Swaps in an antibody Fv modelled against a cupin domain

The target was a cupin domain from Oscillospiraceae.

Target sequence: MPQRMTAEMVAASGVTCNHQEMENGERRFRLLGPDGSGYIRCENPGGPVWENSHLHHTTREFILVQQGPVICAVYRQGKAVLRLLETGDCFCPDPGVPHDLCMGAGAVVHAVKYGSCPAGDWAPSPELDMCVRKLSWEQALQLAEG

Starting Fv, with heavy (HC) and light (LC) chains each numbered sequentially: VH: EVQLVQSGPELKKPGASVKVSCKASGYTFTNDYINWVRQAPGQGLEWMGWIYTGDAYTTYADDFKGRFVFSLDTSVSTAYLQISSLKAEDTAVYYCEREDDSSNWGQGTLVTVSS VL: DIQVTQSPSSLSASVGDRVTITCITSTDLATVLNWYQQKPGKVPKLLISGASTLQPGVPSRFSGSGSGTDFTLTISSLQPEDVATYYCLQNLAMPFTFGQGTKVEIK

Modelled complex:
Amino acid sequence: MPQRMTAEMVAASGVTCNHQEMENGERRFRLLGPDGSGYIRCENPGGPVWENSHLHHTTREFILVQQGPVICAVYRQGKAVLRLLETGDCFCPDPGVPHDLCMGAGAVVHAVKYGSCPAGDWAPSPELDMCVRKLSWEQALQLAEG
Amino acid sequence: EVQLVQSGPELKKPGASVKVSCKASGYTFTNDYINWVRQAPGQGLEWMGWIYTGDAYTTYADDFKGRFVFSLDTSVSTAYLQISSLKAEDTAVYYCEREDDSSNWGQGTLVTVSS
Amino acid sequence: DIQVTQSPSSLSASVGDRVTITCITSTDLATVLNWYQQKPGKVPKLLISGASTLQPGVPSRFSGSGSGTDFTLTISSLQPEDVATYYCLQNLAMPFTFGQGTKVEIK
């Protein structure tokens, strides 16, 4: 039978359990392994909001949309390329590719971080951020569907 | 109240350098963007590039790669534009601008380059 | 680079006239286009963001419309204080590009 984990059992596993309310209103629930791998559930209880544009140098990331809509963005050849993600869709940015998400109202996503996950592997992407942070949901949607 | 206050006008000879300052107040300076815009006399507006105040990462438009250098001093919430090897065609008003919902502009700095 | 072609380059109109300025772009911008007003001897001022969103304190005679590649700034009834040069700006993709400007004068 599956056993409900106590705080002591979580600590003994070597997994860090952390969740945080973000400045942009998202709630993040994190399980981080001692090898740097991890899992994050991101919930957006409010209206549409952009996350922080970033990249990972070696960490691989797999993002599943539990509840859409979500717009993903990648930076490529000097511009943001946007795509609409619906419930059940996945987004898998390669290492070194700047990316971001615009979480629609009520959106929920799950992110798995795997592969080589060294400390300090995260970097901000000012180029992508400057392109997308100004976009409203409606603008981003039009660009994603165009 | 958000304000960008620029240094005063400069009169320079060809080959000299100039450093224009843009001091920000009324908002959190770091993790934001400062654009630089040029306007030659009687001409239109020309985007020169921007600097990210989080880590001083810069982007320059092609025509401004080389002699034009953006920099920061975050301890005094100030952005700088330095122009080296000044040419007569660098004569212009140079604006700093915070790209945000409100689009706040500095008052402009006239740089005049003449022999 | 995204080309932004603004027209006309200048115009003269009478007080009370309807004035229309256009920007045509080489790339679909959705609504990621701003309009600025620069009065003689003054710094530029943002009038309209996102193609159609009027900024606080801007008179209601100003309006913006358009999406994609065709954008229009309209002054429904020109006033003497509207004498200025008007610029559009695409800030979707770097390098950001201004239109060439439209100088508006009173007859």
């Amino acid at each position: 039978m599956p056993q409900r984990m106590t705080a002591e059992m979580v600590a003994a596993s070597g997994v860090t359990c952390n969740h945080q309310e973000m400045e942009n209103g998202e709630r993040r629930f994190r399980l981080l392994g001692p090898d740097g791998s991890g899992y994050i559930r991101c919930e957006n209880p409010g209206g549409p909001v952009w996350e922080n544009s970033h990249l990972h140098h070696t960490t691989r990331e797999f993002i599943l949309v539990q509840q859409g809509p979500v717009i993903c963005a990648v930076y490529r050849q000097g511009k943001a390329v946007l795509r609409l993600l619906e419930t059940g869709d996945c987004f898998c940015p390669d290492p070194g590719v700047p990316h971001d998400l615009c979480m629609g109202a009520g959106a929920v996503v799950h992110a798995v971080k795997y592969g080589s996950c060294p400390a300090g592997d995260w970097a901000p992407s000012p180029e992508l951020d400057m392109c997308v942070r100004k976009l409203s949901w409606e603008q981003a949607l039009q660009l994603a569907e165009g | 109240e958000v304000q960008l206050v620029q240094s005063g006008p400069e009169l320079k000879k060809p080959g000299a350098s100039v450093k224009v300052s843009c001091k920000a107040s009324g908002y959190t300076f770091t993790n934001d963007y400062i654009n630089w815009v040029r306007q030659a006399p009687g001409q239109g507006l020309e985007w020169m590039g921007w600097i990210y105040t989080g880590d001083a990462y810069t982007t320059y438009a092609d025509d401004f790669k080389g002699r034009f250098v953006f920099s920061l001093d975050t301890s005094v919430s100030t952005a700088y534009l330095q122009i080296s090897s000044l040419k007569a065609e660098d004569t212009a008003v140079y604006y700093c601008e915070r790209e945000d919902d409100s689009s706040n502009w500095g008052q402009g700095t006239l740089v005049t380059v003449s022999s | 680079d995204i080309q932004v072609t603004q027209s006309p380059s200048s115009l003269s109109a009478s007080v009370g006239d309807r004035v229309t300025i256009t920007c045509i772009t080489s790339t679909d911008l959705a609504t990621v286009l701003n309009w600025y007003q620069q009065k003689p001897g003054k710094v530029p001022k943002l009038l309209i963001s996102g193609a159609s969103t009027l900024q606080p304190g801007v008179p209601s005679r100003f309006s913006g419309s358009g999406s994609g590649t065709d954008f229009t700034l309209t002054i429904s009834s020109l006033q003497p204080e509207d004498v200025a040069t008007y610029y559009c700006l695409q800030n979707l993709a770097m390098p950001f590009t201004f239109g060439q400007g439209t100088k508006v004068e009173i007859k």

All structures and binding effects were computed, not measured, and may be mistaken.

Variant 1. HC Tyr57Phe in CDR-H2 was paired with LC Asn91Asp in CDR-L3. The tyrosine had rested against target Pro126 and Glu127, hydrogen bonding to the latter, and the asparagine had met target Lys134 through packing and a backbone hydrogen bond. Predicted affinity increased, and both swaps were kept. HC Phe57 retained the packing without the hydrogen bond, while LC Asp91 formed a salt bridge with Lys134. The charge pairing may have outweighed the lost hydroxyl.

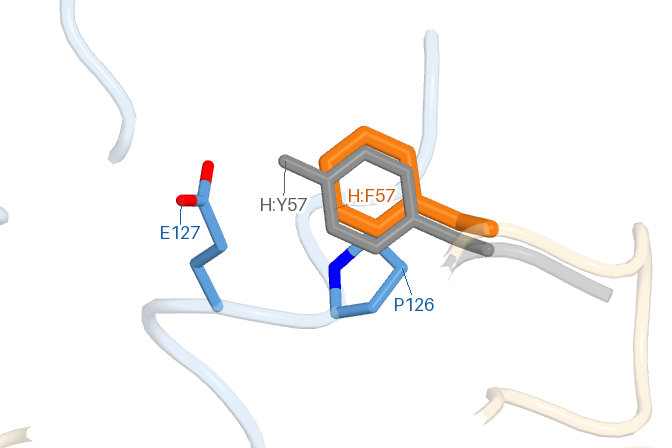
HC Tyr57Phe beside target Pro126 and Glu127, with the old side chain gray, the new one orange and target residues blue. These views use one predicted model apiece and draw its polar contacts as dashes; the text follows the consensus of the predictions, so the two can differ.

Variant 2. HC Asp32Pro in CDR-H1 replaced a salt-bridge partner of target Arg133, and LC Ala30Asp in CDR-L1 replaced a small residue lying against target Gln142 and Leu143. The pair was predicted to diminish binding sharply and was dropped. The complex could not be modelled reliably. Proline may have strained its loop, or the new charge may have sat poorly beside the leucine.

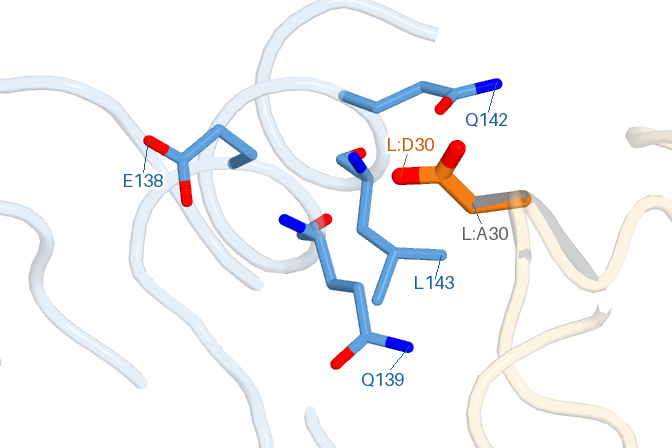
LC Ala30Asp overlaid on the earlier pose, with target Glu138, Gln139, Gln142 and Leu143.

Variant 3. This variant combined HC Asp55Ser (CDR-H2), HC Glu99Tyr (CDR-H3), and LC Met94Tyr and Phe96Trp (CDR-L3). HC Asp55 had only grazed the target, whereas HC Glu99 had touched target Met130, hydrogen bonded to Arg133 and formed a salt bridge with Lys134. LC Met94 had met target Tyr75, Gly78 and Glu127, and LC Phe96 had met Met130.

The variant was superior by the score and became the best design so far. HC Tyr99 and LC Trp96 both lay against target Met130, while HC Ser55 had no lasting contact. LC Tyr94 fitted against target Tyr75, Gly78 and Cys131, kept a backbone-to-backbone hydrogen bond with Gly78 and added a hydrogen bond to the Glu127 backbone. Broader aromatic packing probably compensated for the salt bridges lost at HC positions 32 and 99.

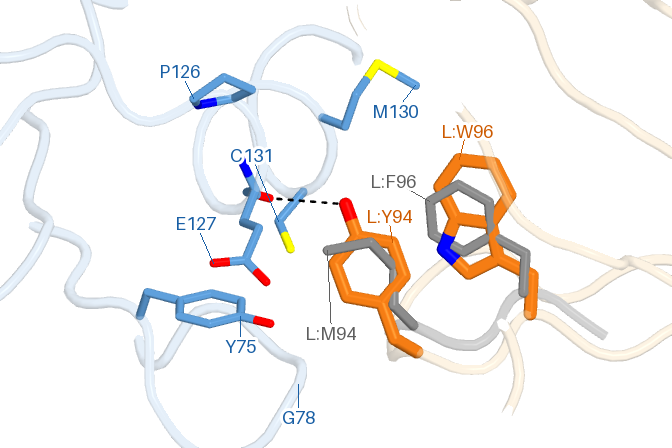
LC Met94Tyr and Phe96Trp with target Tyr75, Gly78, Pro126, Glu127, Met130 and Cys131.

Variant 4. The swaps were HC Tyr33Leu in CDR-H1 and LC Asp91Glu. The tyrosine had covered helical target residues Pro126, Met130 and Arg133, hydrogen bonding to Asp129 and the Pro126 backbone, while the aspartate now only brushed target Lys134. Predicted affinity decreased steeply, and no dependable pose emerged. Leucine lacks both the flat ring and the hydroxyl, a plausible cause, although the longer acid could also have contributed.

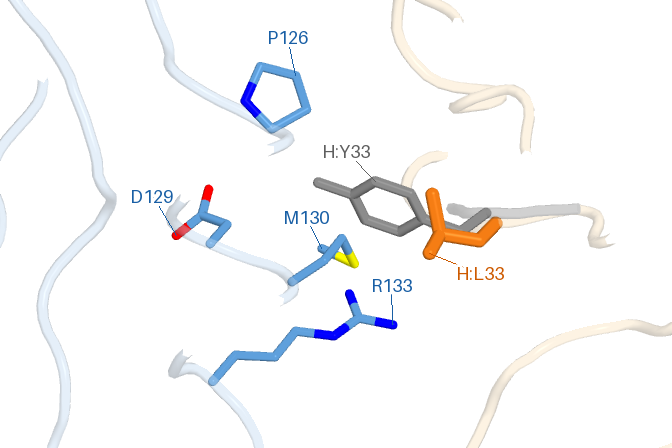
HC Tyr33Leu with target Pro126, Asp129, Met130 and Arg133.

Variant 5. HC Thr30Lys changed a CDR-H1 residue with no persistent target contact. LC Tyr94Met restored the original residue in place of the ring beside target Tyr75, Gly78 and Cys131. These swaps were expected to hurt binding and were not kept. The methionine retained the Gly78 backbone bond and reached target Met130, but lost the tyrosine's packing and its bond to Glu127. Because HC Lys30 also stayed clear of the target, the missing ring was the likelier cause.

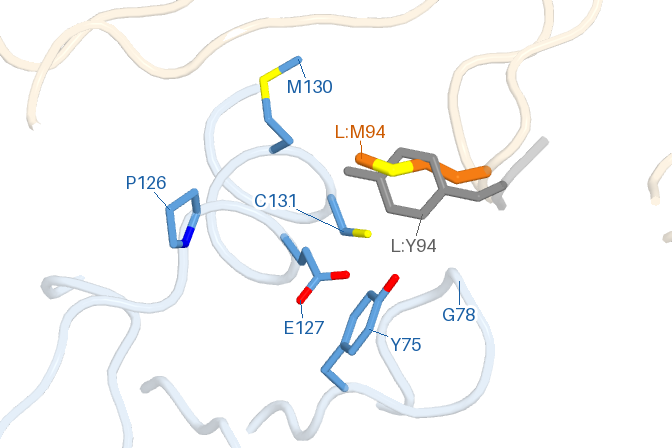
LC Tyr94Met with target Tyr75, Gly78, Pro126, Glu127, Met130 and Cys131.

Variant 6. HC Tyr33Gly and Phe57Gly removed rings from the target helix around Pro126. In CDR-L1, LC Leu29Trp and Ala30Pro changed residues that had, respectively, skimmed target Leu143 and rested on Gln142 and Leu143. The result was far inferior by the score. The glycines made little or no contact, while LC Trp29 reached target Lys79 and LC Pro30 met target Gly146. Hydrogen bonds from LC Thr31 to target Gln139 and from framework LC Ser67 to target Gln142 disappeared. The new contacts apparently could not offset losses on both chains.

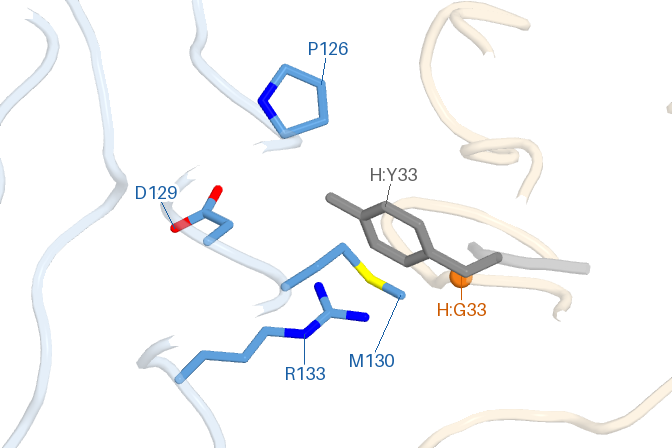
HC Tyr33Gly with target Pro126, Asp129, Met130 and Arg133.

Variant 7. HC Tyr33Val put a short, branched side chain in place of the ring over target Pro126, Met130 and Arg133, and LC Asp91Gly removed the acid near target Lys134. Together they were predicted to diminish binding greatly, leaving the pose uncertain. Valine was probably too small to cover the helix, and glycine may have loosened CDR-L3.

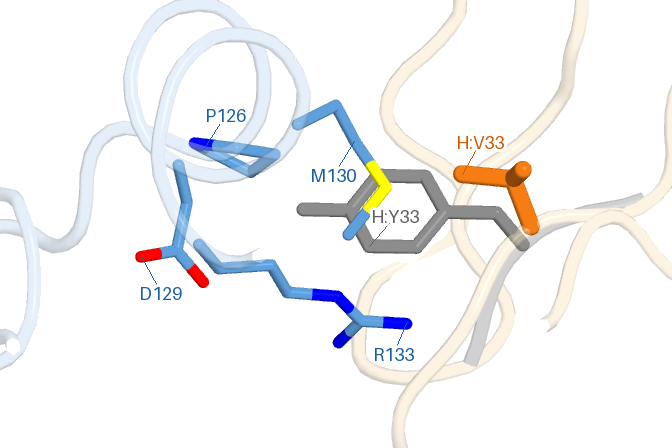
HC Tyr33Val with target Pro126, Asp129, Met130 and Arg133.

Variant 8. LC Thr31Leu altered a CDR-L1 residue whose backbone and side chain had both hydrogen bonded to target Gln139. LC Asp91Gln neutralized the acid at the edge of target Lys134. Predicted affinity decreased substantially, and the Fv adopted a different pose. LC Leu31 held no stable contact, and LC Gln91 only grazed target Glu127. One or both original polar groups may have helped orient the light chain.

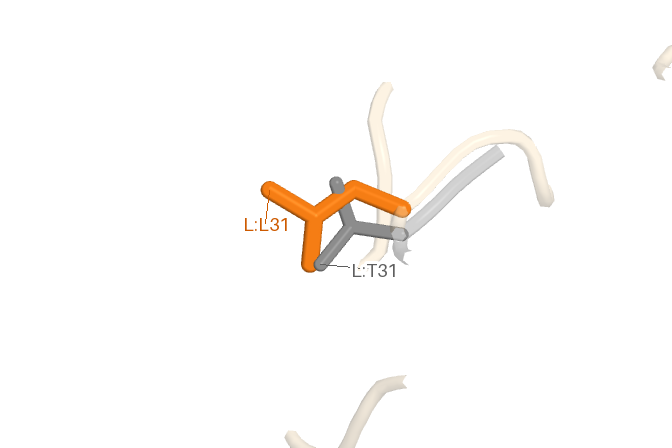
LC Thr31Leu, with the earlier binder overlaid on the variant's pose and no target residues drawn.

Variant 9. LC Leu29Ile changed a residue in faint contact with target Leu143, and LC Tyr94Glu replaced the ring against target Tyr75, Gly78 and Cys131. The combination was expected to hurt binding badly. The isoleucine behaved much like the leucine, but the glutamate held on to Gly78 alone. Lost packing, perhaps with repulsion from target Glu127, seemed to outweigh new heavy-chain contacts with target Arg133 and Lys134.

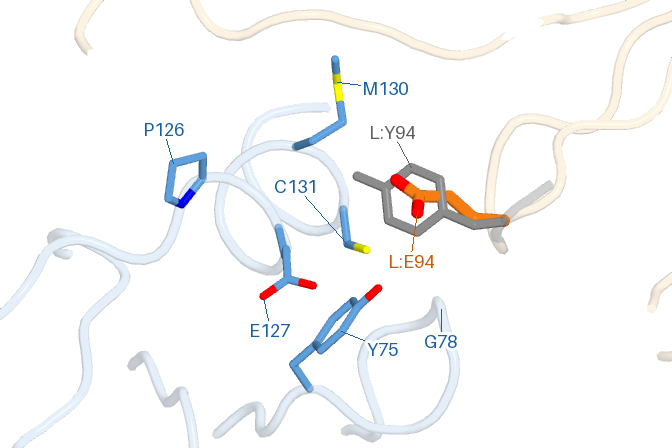
LC Tyr94Glu with target Tyr75, Gly78, Pro126, Glu127, Met130 and Cys131.

Variant 10. HC Tyr33Leu, at the ring covering target Pro126, Met130 and Arg133, was combined with LC Ala30Glu, next to target Gln142 and Leu143. This variant was markedly inferior by the score, and its placement was unresolved. Each swap echoed an earlier loss, the missing ring in variant 4 and the added acid in variant 2, so either could have been responsible.

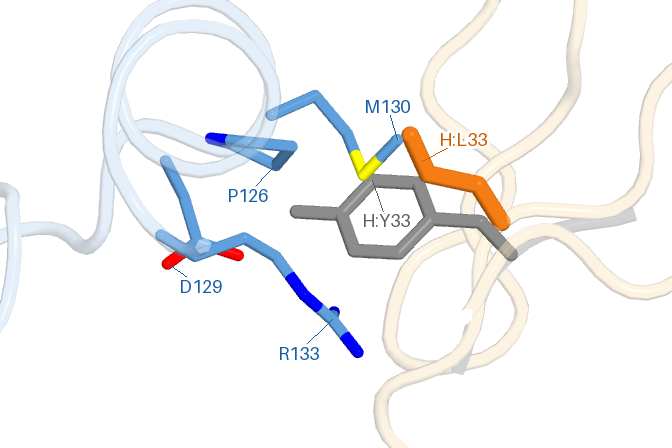
HC Tyr33Leu overlaid on the earlier pose, with target Pro126, Asp129, Met130 and Arg133.

Variant 11. LC Leu29Ile, at the fringe of target Leu143, was paired with LC Ala93Trp in CDR-L3, where the alanine had touched target Lys79. The swaps were predicted to boost binding, and both entered the best design so far. The tryptophan spanned target Lys79, Ala80, Cys131 and Leu143, bridging a strand and helices. The isoleucine made no lasting contact, so the indole's broad nonpolar face was the likely source of the gain. Elsewhere, HC Thr59 and Tyr99 gained hydrogen bonds to target Glu127 and Lys134, respectively, while HC Tyr33 kept only its contact with target Met130.

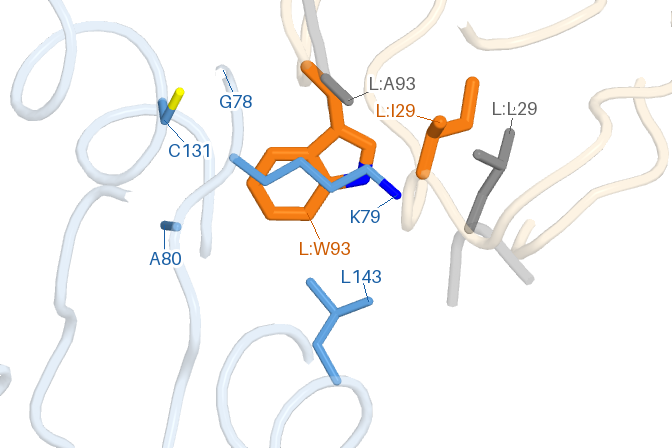
LC Ala93Trp and Leu29Ile with target Gly78, Lys79, Ala80, Cys131 and Leu143.

Variant 12. HC Tyr33Met and Thr59Asn (CDR-H2) changed partners of target Met130 and Glu127, respectively. LC Asp91Tyr replaced an acid again salt-bridged to target Lys134, and LC Tyr94His replaced the ring among target Tyr75, Gly78, Glu127 and Cys131. Predicted affinity decreased sharply. Without a trustworthy pose no single swap could be blamed, although losing the charge pair and both original tyrosines plausibly weakened several anchors at once.

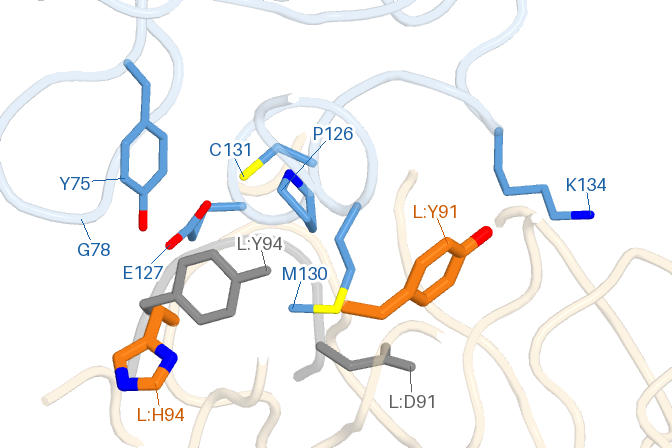
LC Tyr94His and Asp91Tyr with target Tyr75, Gly78, Pro126, Glu127, Met130, Cys131 and Lys134.

Variant 13. HC Phe57Ser removed the ring against target Pro126 and Glu127, and LC Thr31Ile changed the hydrogen-bond partner of target Gln139. The pair was expected to hurt binding severely, and the modelled complex was unreliable. Serine offers little surface to a proline and isoleucine has no hydroxyl, so both ends of the interface may have suffered.

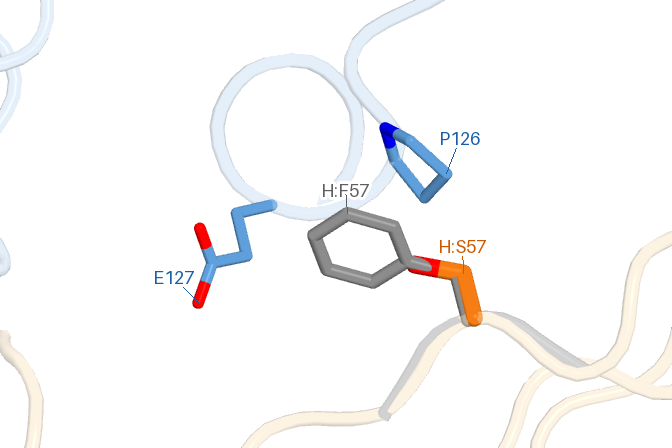
HC Phe57Ser overlaid on the earlier pose, with target Pro126 and Glu127.

Variant 14. HC Tyr33Leu, over target Met130, was joined by LC Asp28Ser (CDR-L1), Asp91Ser and Leu92Trp (CDR-L3). The original LC residues had respectively touched target Leu143, paired with Lys134 and nestled against Cys131 and Leu135. The variant was far inferior by the score and gave no credible pose. Tryptophan may have crowded the leucine's site, but the lost ring and salt bridge were also possible causes.

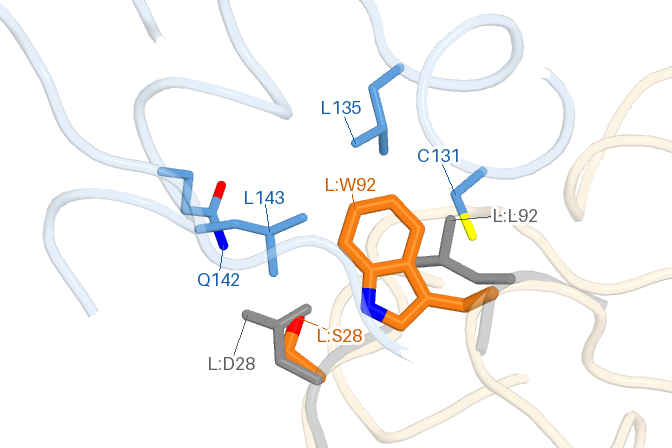
LC Leu92Trp and Asp28Ser overlaid on the earlier pose, with target Cys131, Leu135, Gln142 and Leu143.

Variant 15. HC Tyr33Trp, Tyr52Ile (CDR-H2) and Tyr99Leu changed rings that had contacted target Met130, Pro126, and both Met130 and Lys134, respectively. LC Leu92Phe enlarged the residue against target Cys131 and Leu135. The set was predicted to diminish binding heavily, and its position on the target was uncertain. Bulkier side chains may have clashed, while the aliphatic ones may have covered the helix less well.

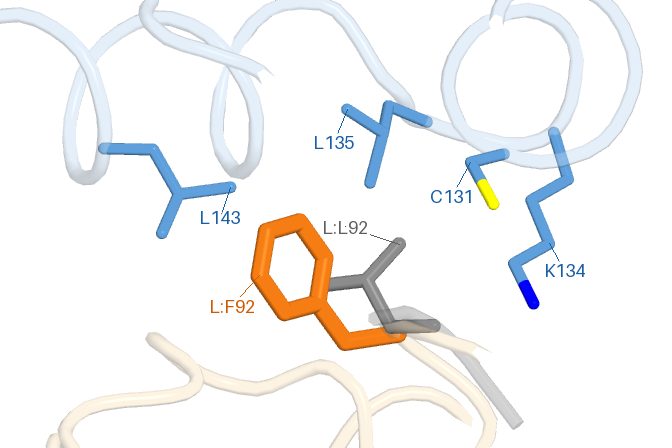
LC Leu92Phe with target Cys131, Lys134, Leu135 and Leu143.

Variant 16. HC Tyr33Phe and Tyr99Ile changed neighbors of target Met130, the latter also hydrogen bonded to Lys134. LC Val32Ala (CDR-L1) shortened another partner of target Lys134, and LC Tyr94Glu replaced the ring among target Tyr75, Gly78, Glu127 and Cys131. Predicted affinity decreased, and the swaps were dropped.

HC Phe33 lay against target Pro126 and Met130, HC Ile99 kept only Met130, and LC Ala32 scarcely reached Lys134. LC Glu94 held target Gly78 and hydrogen bonded to Tyr75. Thinner coverage of Lys134 and Cys131 may have caused the decline. The loss was milder than with other HC Tyr33 swaps, hinting that a similar ring was tolerated, but the contacts did not clearly explain why it was milder than in variant 9.

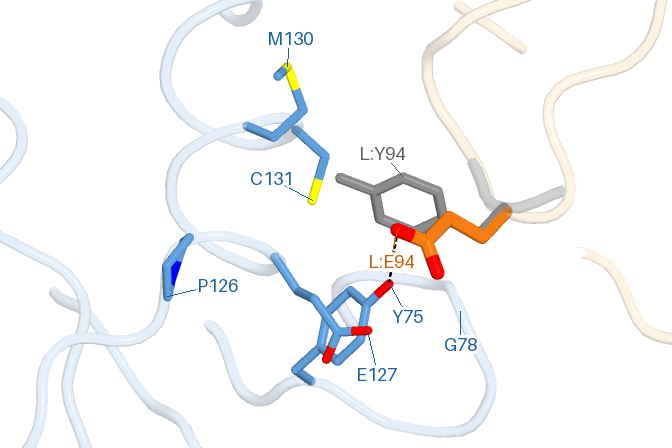
LC Tyr94Glu with target Tyr75, Gly78, Pro126, Glu127, Met130 and Cys131.

Variant 17. LC Asp28Asn neutralized a residue beside target Leu143, and LC Trp96Leu shrank one lying on target Met130. The swaps were expected to hurt binding considerably. The asparagine kept its contact, but the leucine lost Met130 and only brushed target Lys134. LC Leu92 also lost its packing against target Cys131. Removing the aromatic face from the methionine was the more probable cause.

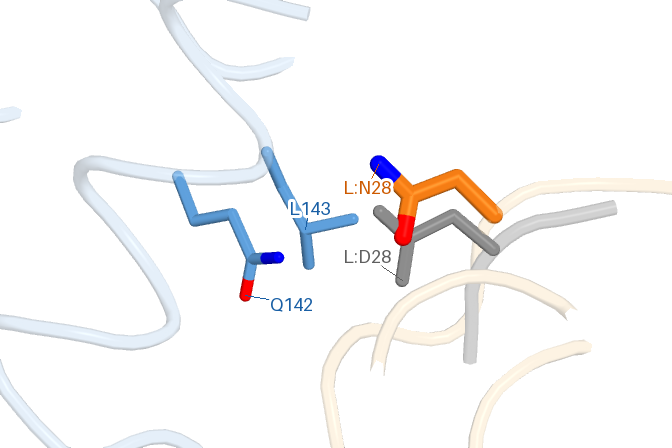
LC Asp28Asn with target Gln142 and Leu143.

The best design overall was variant 11, which was far superior to the start by the score and had a confidently modelled interface. It carried HC Asp55Ser, Tyr57Phe and Glu99Tyr, and LC Leu29Ile, Asn91Asp, Ala93Trp, Met94Tyr and Phe96Trp.

Final sequence: VH: EVQLVQSGPELKKPGASVKVSCKASGYTFTNDYINWVRQAPGQGLEWMGWIYTGSAFTTYADDFKGRFVFSLDTSVSTAYLQISSLKAEDTAVYYCERYDDSSNWGQGTLVTVSS VL: DIQVTQSPSSLSASVGDRVTITCITSTDIATVLNWYQQKPGKVPKLLISGASTLQPGVPSRFSGSGSGTDFTLTISSLQPEDVATYYCLQDLWYPWTFGQGTKVEIK

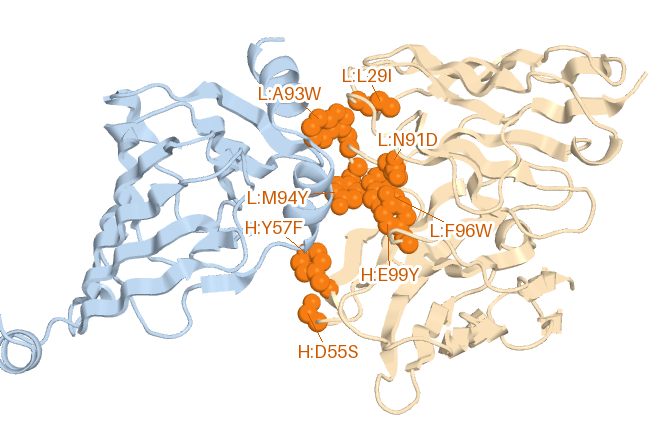
The final complex, with the target pale blue, the binder pale orange and side chains that differ from the start as orange spheres.

No swap was tested alone, so preferences at single positions remained inferences. The predictions favored aromatic cover for the target's helical surface, with HC Tyr33, HC Tyr99 and LC Trp96 around Met130, and HC Trp50, Tyr52 and Phe57 at Pro126. They also favored large rings at LC 93 and 94, linking the target's Tyr75 to Ala80 region with Cys131, and a leucine at LC 92 against Cys131 and Leu135. The favored polar partners were LC Asp91 for target Lys134, LC Thr31 for target Gln139 and HC Thr59 for target Glu127. The predictions disfavored variants that traded interface rings for small or aliphatic residues, placed acids at LC 30 or 94, enlarged LC 92, or replaced LC Thr31 or Asp91.